Reshaping a minibinder against ribosomal-protein-alanine acetyltransferase

The target was a ribosomal-protein-alanine acetyltransferase from Hyphomicrobiales. Its site combined an exposed strand edge, several charged side chains and a series of aromatic and aliphatic surfaces.

Target sequence: MSDALRTEQVSVAHAEILSALHGRCFSDAWSPESMASLFATPGMLGVIATEHASDQPVGFVLMRAIDGEAEILTIGVLPEARGTGIGTFLLGIMLEEGISTVFLDVAEDNEAALRLYRSSEFEVVGRRAAYYKREDGTRVDSLTMKRVVG

Starting minibinder, 94 residues: MRRAELEGLEALSPEERRRLRALMREVVRREGLDDADPADDLHAALHHLMRELGIPEDPPILVVYDEAGEEVQRHELDAPPHDPLRRKFPPQVI

Folding the sequences together gives this model.
């Protein structure tokens, strides 16, 4: 898997491509302006993963890290590239950045993400009832998950 | 009104338990729990105290119940509250 991918550390210069990738993954895409504004925040880190063979970006992760503790703000894999281990790869790369503890929030009904995080040694450490509002008006709990690194 | 409780205090000394409980009562009295911001303030205060005391392997848990007695929030205190950024950037993960 890792031989098939290369990575690039992201900065404000990537705001347009990050917005485009995010929009391929999520219906409520963050605009290029919103992406750019994140990089004014201290502790922003991120990676774009690109397939060697096609030279096409296929996934990304953005996180905020302060004093070795990190929160994943968003992580995405393009629909056509899912199920090939790219999410696991992205999580592994971020853990090599001197980070000792990683947190994320995920919707309770996001089965694919939960499988990814549990297989990556994340455990549930919190819950907020009715946090996500769906388009049909129903609400879904959020789970806070934690991984301790090394 | 909403109610807050602490669970998992057995790894703490009696003095540490008293400090956490006293802080919780003070913050709840001062700020209330009836909307999301006061619960985040309580979570932040308790998390900060846990970092000062040294976070045990099994950290204490903050639990918030609504007026009907239903659990509406649960947080291990080694986890920080939501970053204020989350108001503009809700979690979006795969």
């Amino acid at each position: 898997m890792s031989d098939a991918l290369r990575t690039e550390q992201v900065s404000v210069a990537h705001a347009e491509i990050l917005s485009a990738l995010h929009g391929r993954c999520f219906s409520d895409a963050w605009s290029p302006e919103s992406m750019a504004s994140l990089f004014a925040t201290p502790g922003m880190l991120g990676v774009i993963a690109t397939e060697h063979a096609s030279d096409q970006p296929v996934g990304f992760v953005l996180m905020r890290a302060i004093d070795g503790e990190a929160e994943i703000l968003t992580i995405g894999v393009l629909p056509e590239a899912r199920g090939t281990g790219i999410g696991t790869f992205l999580l592994g790369i971020m853990l090599e950045e001197g980070i000792s503890t990683v947190f994320l929030d995920v919707a309770e009904d996001n089965e694919a993400a939960l499988r990814l995080y549990r297989s990556s040694e994340f455990e549930v450490v919190g819950r907020r009832a009715a946090y996500y509002k769906r388009e049909d008006g129903t609400r879904v709990d959020s789970l806070t998950m934690k991984r301790v690194v090394g | 009104m909403r109610r807050a409780e602490l669970e998992g205090l057995e790894a703490l000394s009696p003095e540490e338990r008293r400090r956490l409980r006293a802080l919780m009562r003070e913050v709840v009295r001062r700020e209330g729990l009836d909307d999301a911001d006061p619960a985040d303030d309580l979570h932040a205060a308790l998390h900060h105290l846990m970092r000062e005391l040294g976070i045990p392997e099994d950290p204490p848990i903050l639990v918030v119940y609504d007026e009907a007695g239903e659990e509406v929030q649960r947080h291990e205190l080694d986890a920080p509250p939501h970053d204020p950024l989350r108001r503009k950037f809700p979690p979006q993960v795969i």

Every structure and every verdict on binding came from prediction rather than measurement.

In the starting model, the binder's third strand paired with the target's backbone at V125, R127 and A129. A loop and a short third helix then passed target F103, R64 and E71, and the binder's tail reached target W30, F26 and I75. Each trial altered the best design so far, called the template, and was compared with it. Substitutions always refer to the binder.

1. The P38E variant, set against the template, was predicted to be a far weaker binder. Binder P38, in the second helix, had no consistent contact with the target, and the variant could not be placed reliably. The contacts did not explain the loss, and the starting design remained the template.

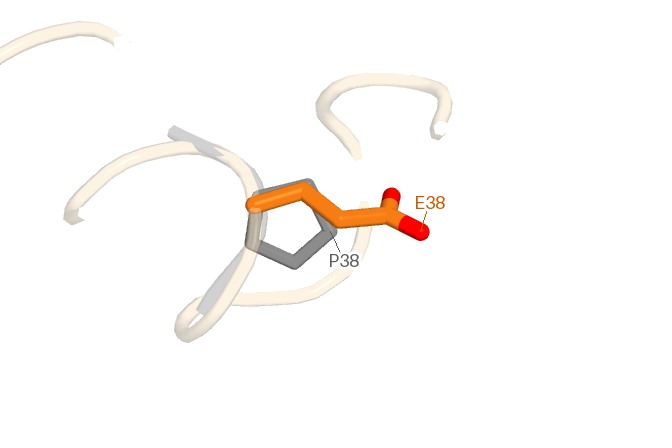
P38E laid onto the earlier design's pose, with the old side chain gray, the new one orange and no target residue (blue in close-ups) near enough to draw. Here and below, any dashes link polar atoms that lie close in one sampled model; the text follows the consensus of the predictions, so the two can differ.

2. R74Y, L85A and I94L together made a much looser binder in the prediction. Binder R74 had paired backbones with target R127, L85 in the short helix had rested on target L38, and terminal I94 had lain against target C25, F26 and R82. No dependable arrangement emerged for the variant. Disturbed hydrophobic packing was one possible cause, but no substitution could be singled out, and none was kept.

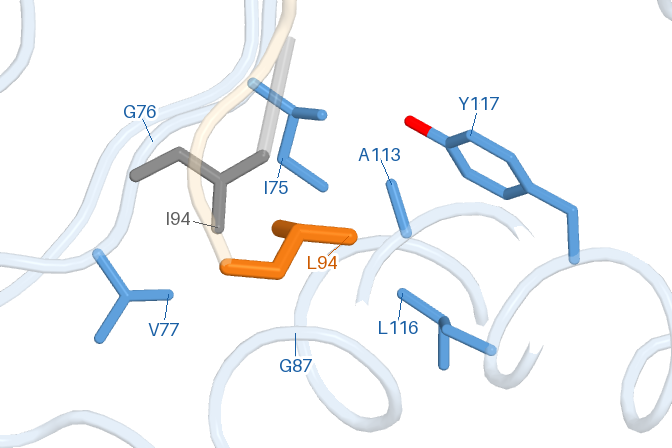
I94L with target residues including I75, G76, V77 and Y117.

3. Applied to the template, H75T, F89L and P90K favored predicted binding. In the strand, threonine only grazed target R128, where histidine had packed. In the tail, leucine covered the same target W30, S34 and L38 as phenylalanine. Binder P90 had scarcely reached target W30, whereas K90 lay against target Y131 and hydrogen-bonded to its backbone. Lysine suits such a spot because its long carbon chain can rest on a ring while its amine donates a hydrogen bond. That may have helped, though it was not tested alone. All three substitutions entered the template.

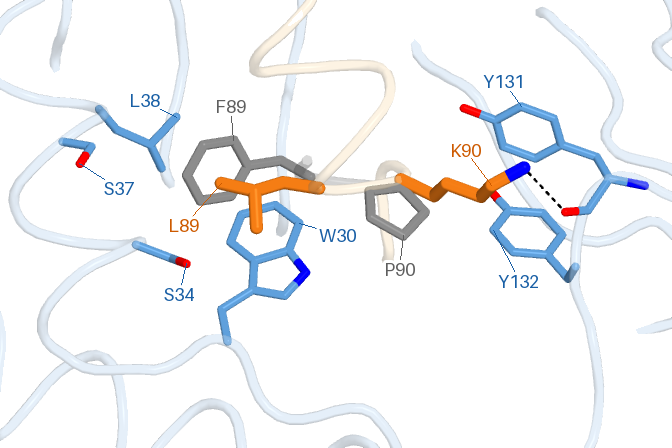
F89L and P90K with target W30, S34, S37, L38, Y131 and Y132.

4. R74I, P91A and I94K were evaluated together, and the predicted effect on binding was strongly unfavorable. Binder R74 had paired with target R127, P91 had sat against target D105 and Y131, and I94 against target F26, G76 and R82. The new contacts were too uncertain to read. Alanine lacks proline's rigidity and lysine brings charge to a packing position, so either might have unsettled the tail. The template stood.

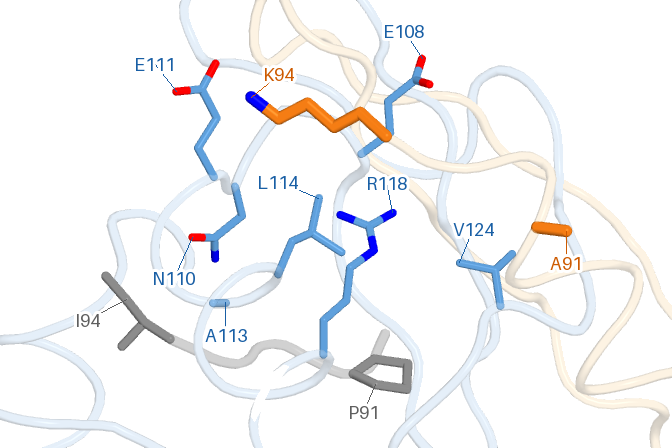
I94K and P91A laid onto the earlier design's pose, with target residues including E108, N110, E111 and L114.

5. Set against the template, the H43F variant was modelled as a much weaker binder and was dropped. Binder H43, in the second helix, had only brushed target R128, and the variant found no convincing placement. Phenylalanine cannot make histidine's side-chain hydrogen bonds, but so faint a contact offered little explanation.

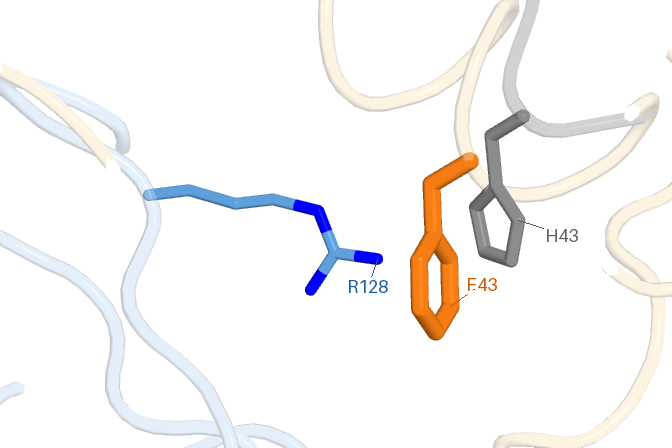
H43F with target R128.

6. L23E, Q73M and L89F likely made the binder tighter, according to the prediction. Position 23, in the first helix, had no stable target contact before or after. In the strand, methionine lay against target R128 as glutamine had, and the restored phenylalanine met target W30, S34 and L38 as leucine had. A more nonpolar chain beside the arginine, or a ring beside the tryptophan, may have fitted better, but the unchanged partners left the cause open. This variant became the template.

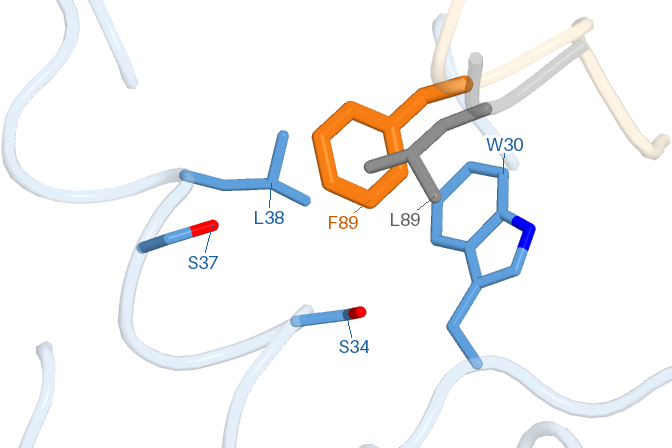
L89F with target W30, S34, S37 and L38.

7. Applied to the template, T75P, L85Q and I94S strongly disfavored modelled binding. Binder T75 had made only glancing contact, while L85 had packed against target L38 and R64, and I94 against target I75, G76 and V77. The variant gave no trustworthy complex. Proline can disrupt a strand, and the other two substitutions made hydrophobic positions polar, so any could have contributed. All were discarded.

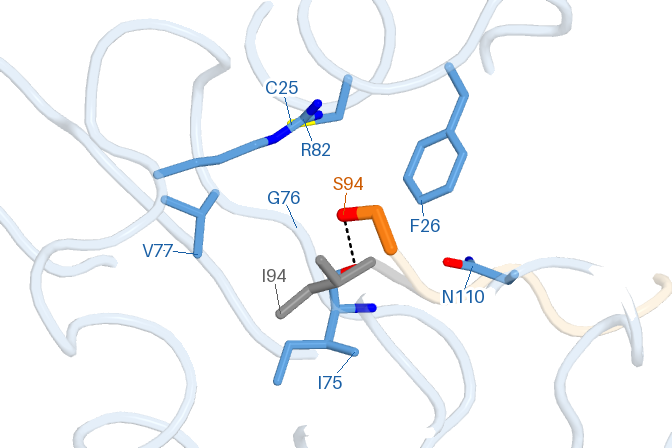
I94S with target residues including F26, I75, G76 and V77.

8. R74T, D83Q and R86K were assessed, and the computed call was strongly unfavorable. Binder R74 had paired with target R127, loop residue D83 had formed a salt bridge with target R64, and R86 in the short helix had bridged target E71 and D105. The variant's position was unresolved. Glutamine lacks aspartate's charge, and lysine spans two acids less readily than arginine, which suggested a weakened charge network. The template was unchanged.

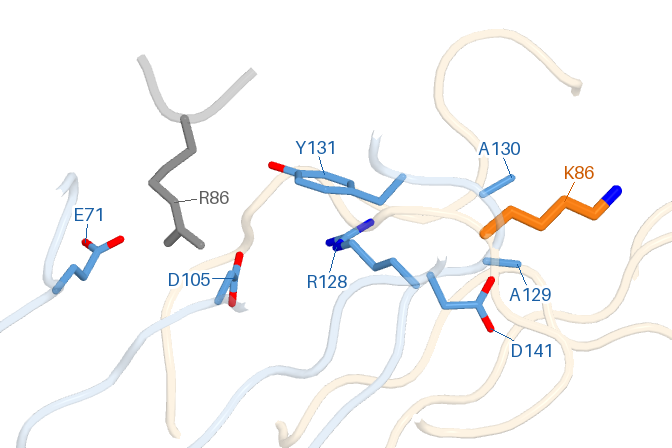
R86K laid onto the earlier design's pose, with target residues including E71, D105 and R128.

9. The variant with E71W, A79M and Q92T was predicted to bind far more weakly than the template. All three positions lay in loops. Binder E71 had skimmed target A129, and A79 had rested on target F103. Binder Q92 had fitted among target H22, F26 and W30 while its backbone bonded to target L73, T74 and I75. Short, branched threonine may have suited that space poorly, but no reliable model of the variant could confirm this. Nothing was carried forward.

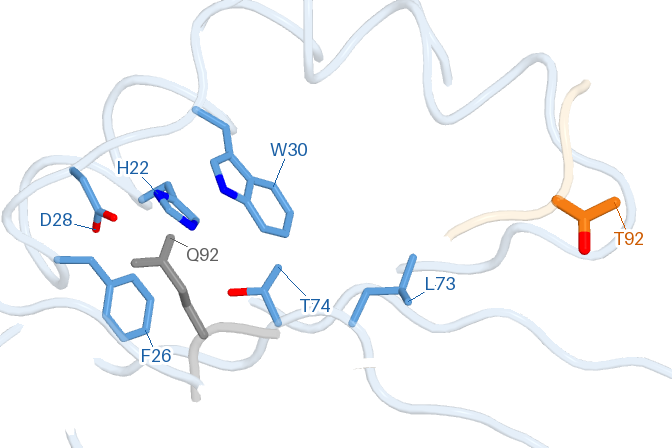
Q92T laid onto the earlier design's pose, with target H22, F26, D28, W30, L73 and T74.

10. T75G, H82Q and F89N were expected to make the binder much looser. Glycine, like threonine, hardly met the target. In the loop, Q82 still packed against target R128 and Y131 but lacked histidine's hydrogen bonds to target D105 and R128. Binder N89 left the target's W30, S34 and L38 patch, the binder shifted, and its K90 lost target Y131. Lost hydrogen bonds and lost hydrophobic cover were both plausible causes. The template was retained.

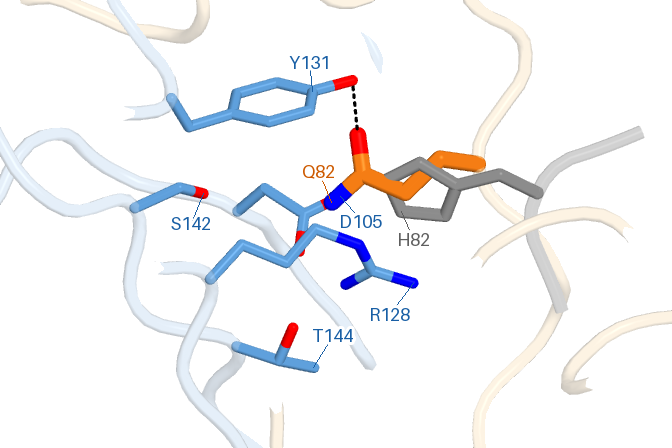
H82Q with target D105, R128, Y131, S142 and T144.

11. Introduced into the template, R74K, A79E and Q92R heavily disfavored predicted binding. Binder K74 preserved the strand pairing. Binder E79 kept alanine's contact with target F103 and added a salt bridge to target R128 and a hydrogen bond to target T144, while R92 kept glutamine's contacts and bridged to target D28. However, E79 sat near the like-charged target D105, and binder H82 lost its bond to that residue. Repulsion and the cost of stripping water from charges may have outweighed the added bonds. The set was rejected.

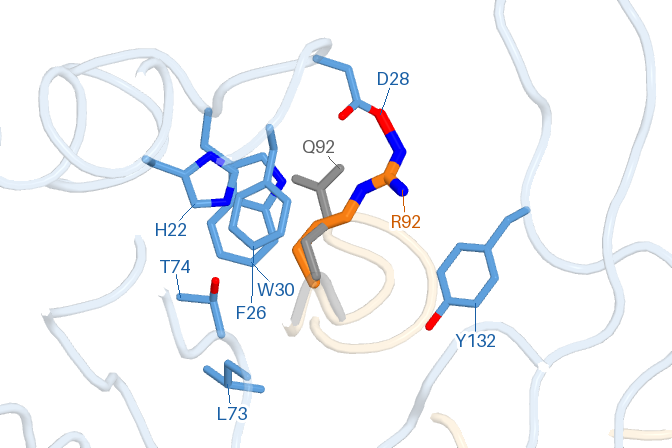
Q92R with target residues including H22, F26, D28 and W30.

12. E76K, P80G and V93A were tested together, and the prediction was markedly unfavorable. In the strand, K76 held the backbone bond to target V125 but lost glutamate's salt bridge to target K146. Glycine gave up proline's packing against target E71 and F103. In the tail, valine had contacted target I75, V106 and Y117, of which alanine reached only Y117. Binder H82 also lost its hydrogen bonds. New contacts from the second helix apparently could not compensate, and the template stayed.

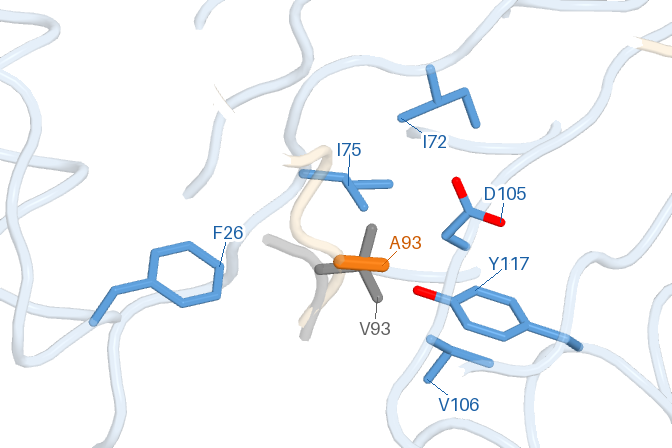
V93A with target F26, I72, I75, D105, V106 and Y117.

13. The P38E variant, set against the current template, was predicted to be a stronger binder and replaced it. Neither proline nor glutamate held a lasting target contact at this second-helix position, so the interface gave no explanation. The same substitution had fared far worse in trial 1. Its effect may have depended on the surrounding sequence, or reflected variability in the prediction.

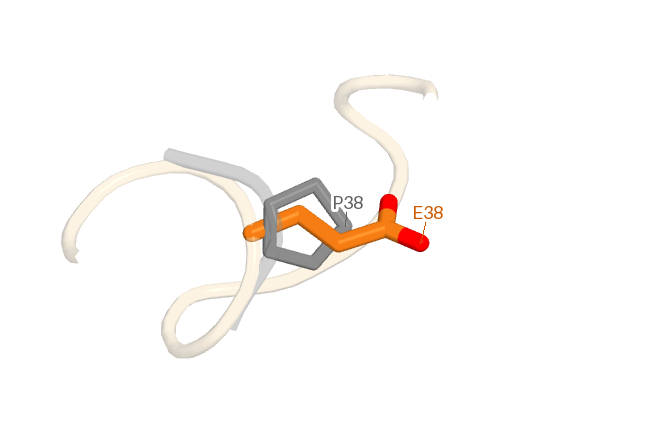
P38E, with no target residue near enough to draw.

14. E76D, D78N and L85A made the modelled binder far looser than the template. Binder D76 kept its hold on target V125 and gained a salt bridge to target K146, but N78 lost aspartate's bridge to that lysine and most of its contact with target F103. Alanine at 85 no longer reached target L38, T41 or R64, and the nearby bridge from binder D83 to target R64 disappeared. Leucine may have helped seat the short helix, though its role was not isolated. None was adopted.

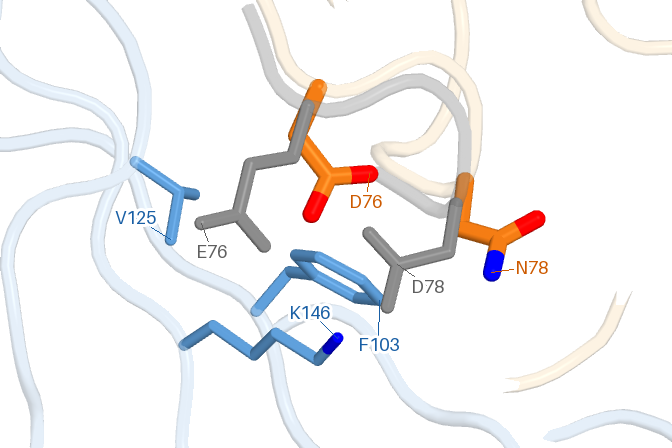
E76D and D78N with target F103, V125 and K146.

15. Applied to the template, F89R disfavored computed binding. Arginine still lay against target W30 and L38 but lost target S34. Nearby, binder L85 lost target T41 and R64, and binder D83 lost its salt bridge. Since phenylalanine and leucine had both covered this patch, it appeared to prefer a hydrophobic side chain to a charged one. Phenylalanine stayed.

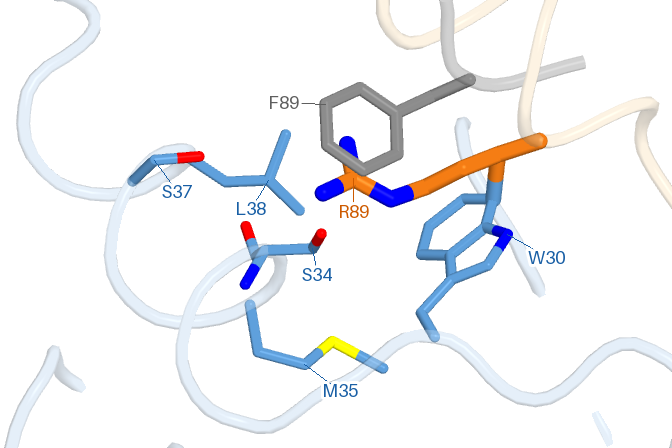
F89R with target W30, S34, M35, S37 and L38.

16. R51H, D78N and F89K were evaluated, and the predicted effect was strongly unfavorable. In the second helix, histidine gave up arginine's salt bridge to target E69, and N78 again lost the bridge to target K146. Lysine only skirted the patch that phenylalanine had covered, and binder L85 came away from target L38 and T41. The losses probably added up, and the template was kept.

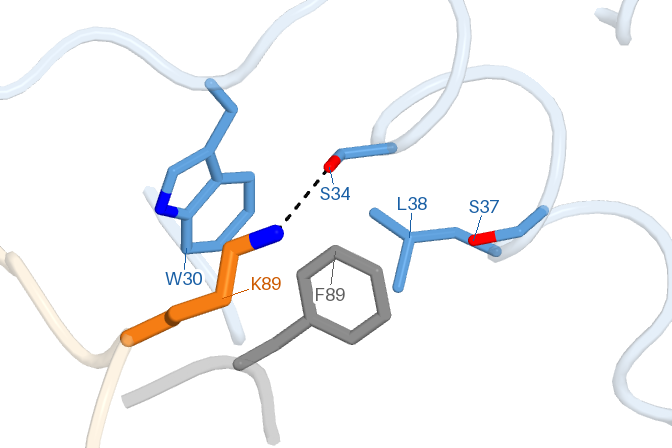
F89K with target W30, S34, S37 and L38.

17. The E52R variant was predicted to be about equivalent to the template as a binder. Neither side chain at this second-helix position engaged the target consistently, which probably explained why reversing the charge mattered little. Elsewhere, binder H43 gained a hydrogen bond to target R128, and binder D78 lost its packing against target F103. The substitution was not carried forward.

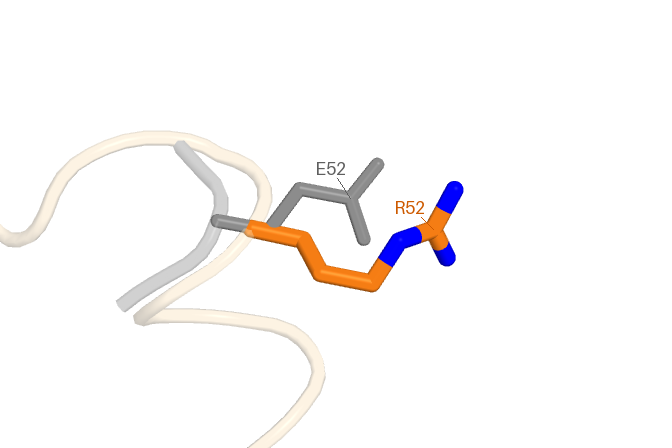
E52R, with no target residue near enough to draw.

The best design came from trial 13 and carried L23E, P38E, Q73M, H75T and P90K, with position 89 back at phenylalanine. It was predicted to bind far better than the start, and its interface was modelled with confidence.

Final sequence: MRRAELEGLEALSPEERRRLRAEMREVVRREGLDDADEADDLHAALHHLMRELGIPEDPPILVVYDEAGEEVMRTELDAPPHDPLRRKFKPQVI

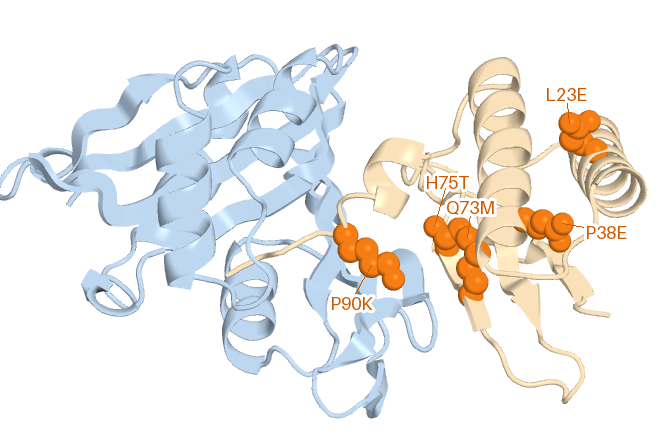
The whole final complex, with the target pale blue, the binder pale orange and side chains that differ from the start as orange spheres.

The predictions favored a binder whose positions 72, 74 and 76 paired backbones with target A129, R127 and V125. The favored designs also matched charges, with binder R51 against target E69, D78 against target K146, D83 against target R64, and R86 against target E71 and D105. Binder H82 hydrogen-bonded to target D105 and R128, while compact, nonpolar A79 and P80 covered target F103.

In the short helix and tail, the predictions favored hydrophobic side chains: leucine at 85 on target L38, phenylalanine or leucine at 89 by target W30, valine at 93 among target I75, V106 and Y117, and isoleucine at 94 by target G76. Between these, binder K90 and P91 lay on target Y131, and Q92 fitted beside target H22 and F26.

The clearest thing to avoid at the interface was a positive charge at binder position 89, and phenylalanine at 43 also fared poorly alone. Grouped substitutions further argued against shrinking the hydrophobic side chains or making them polar, removing salt bridges, putting proline in the paired strand, and placing an acid near target D105.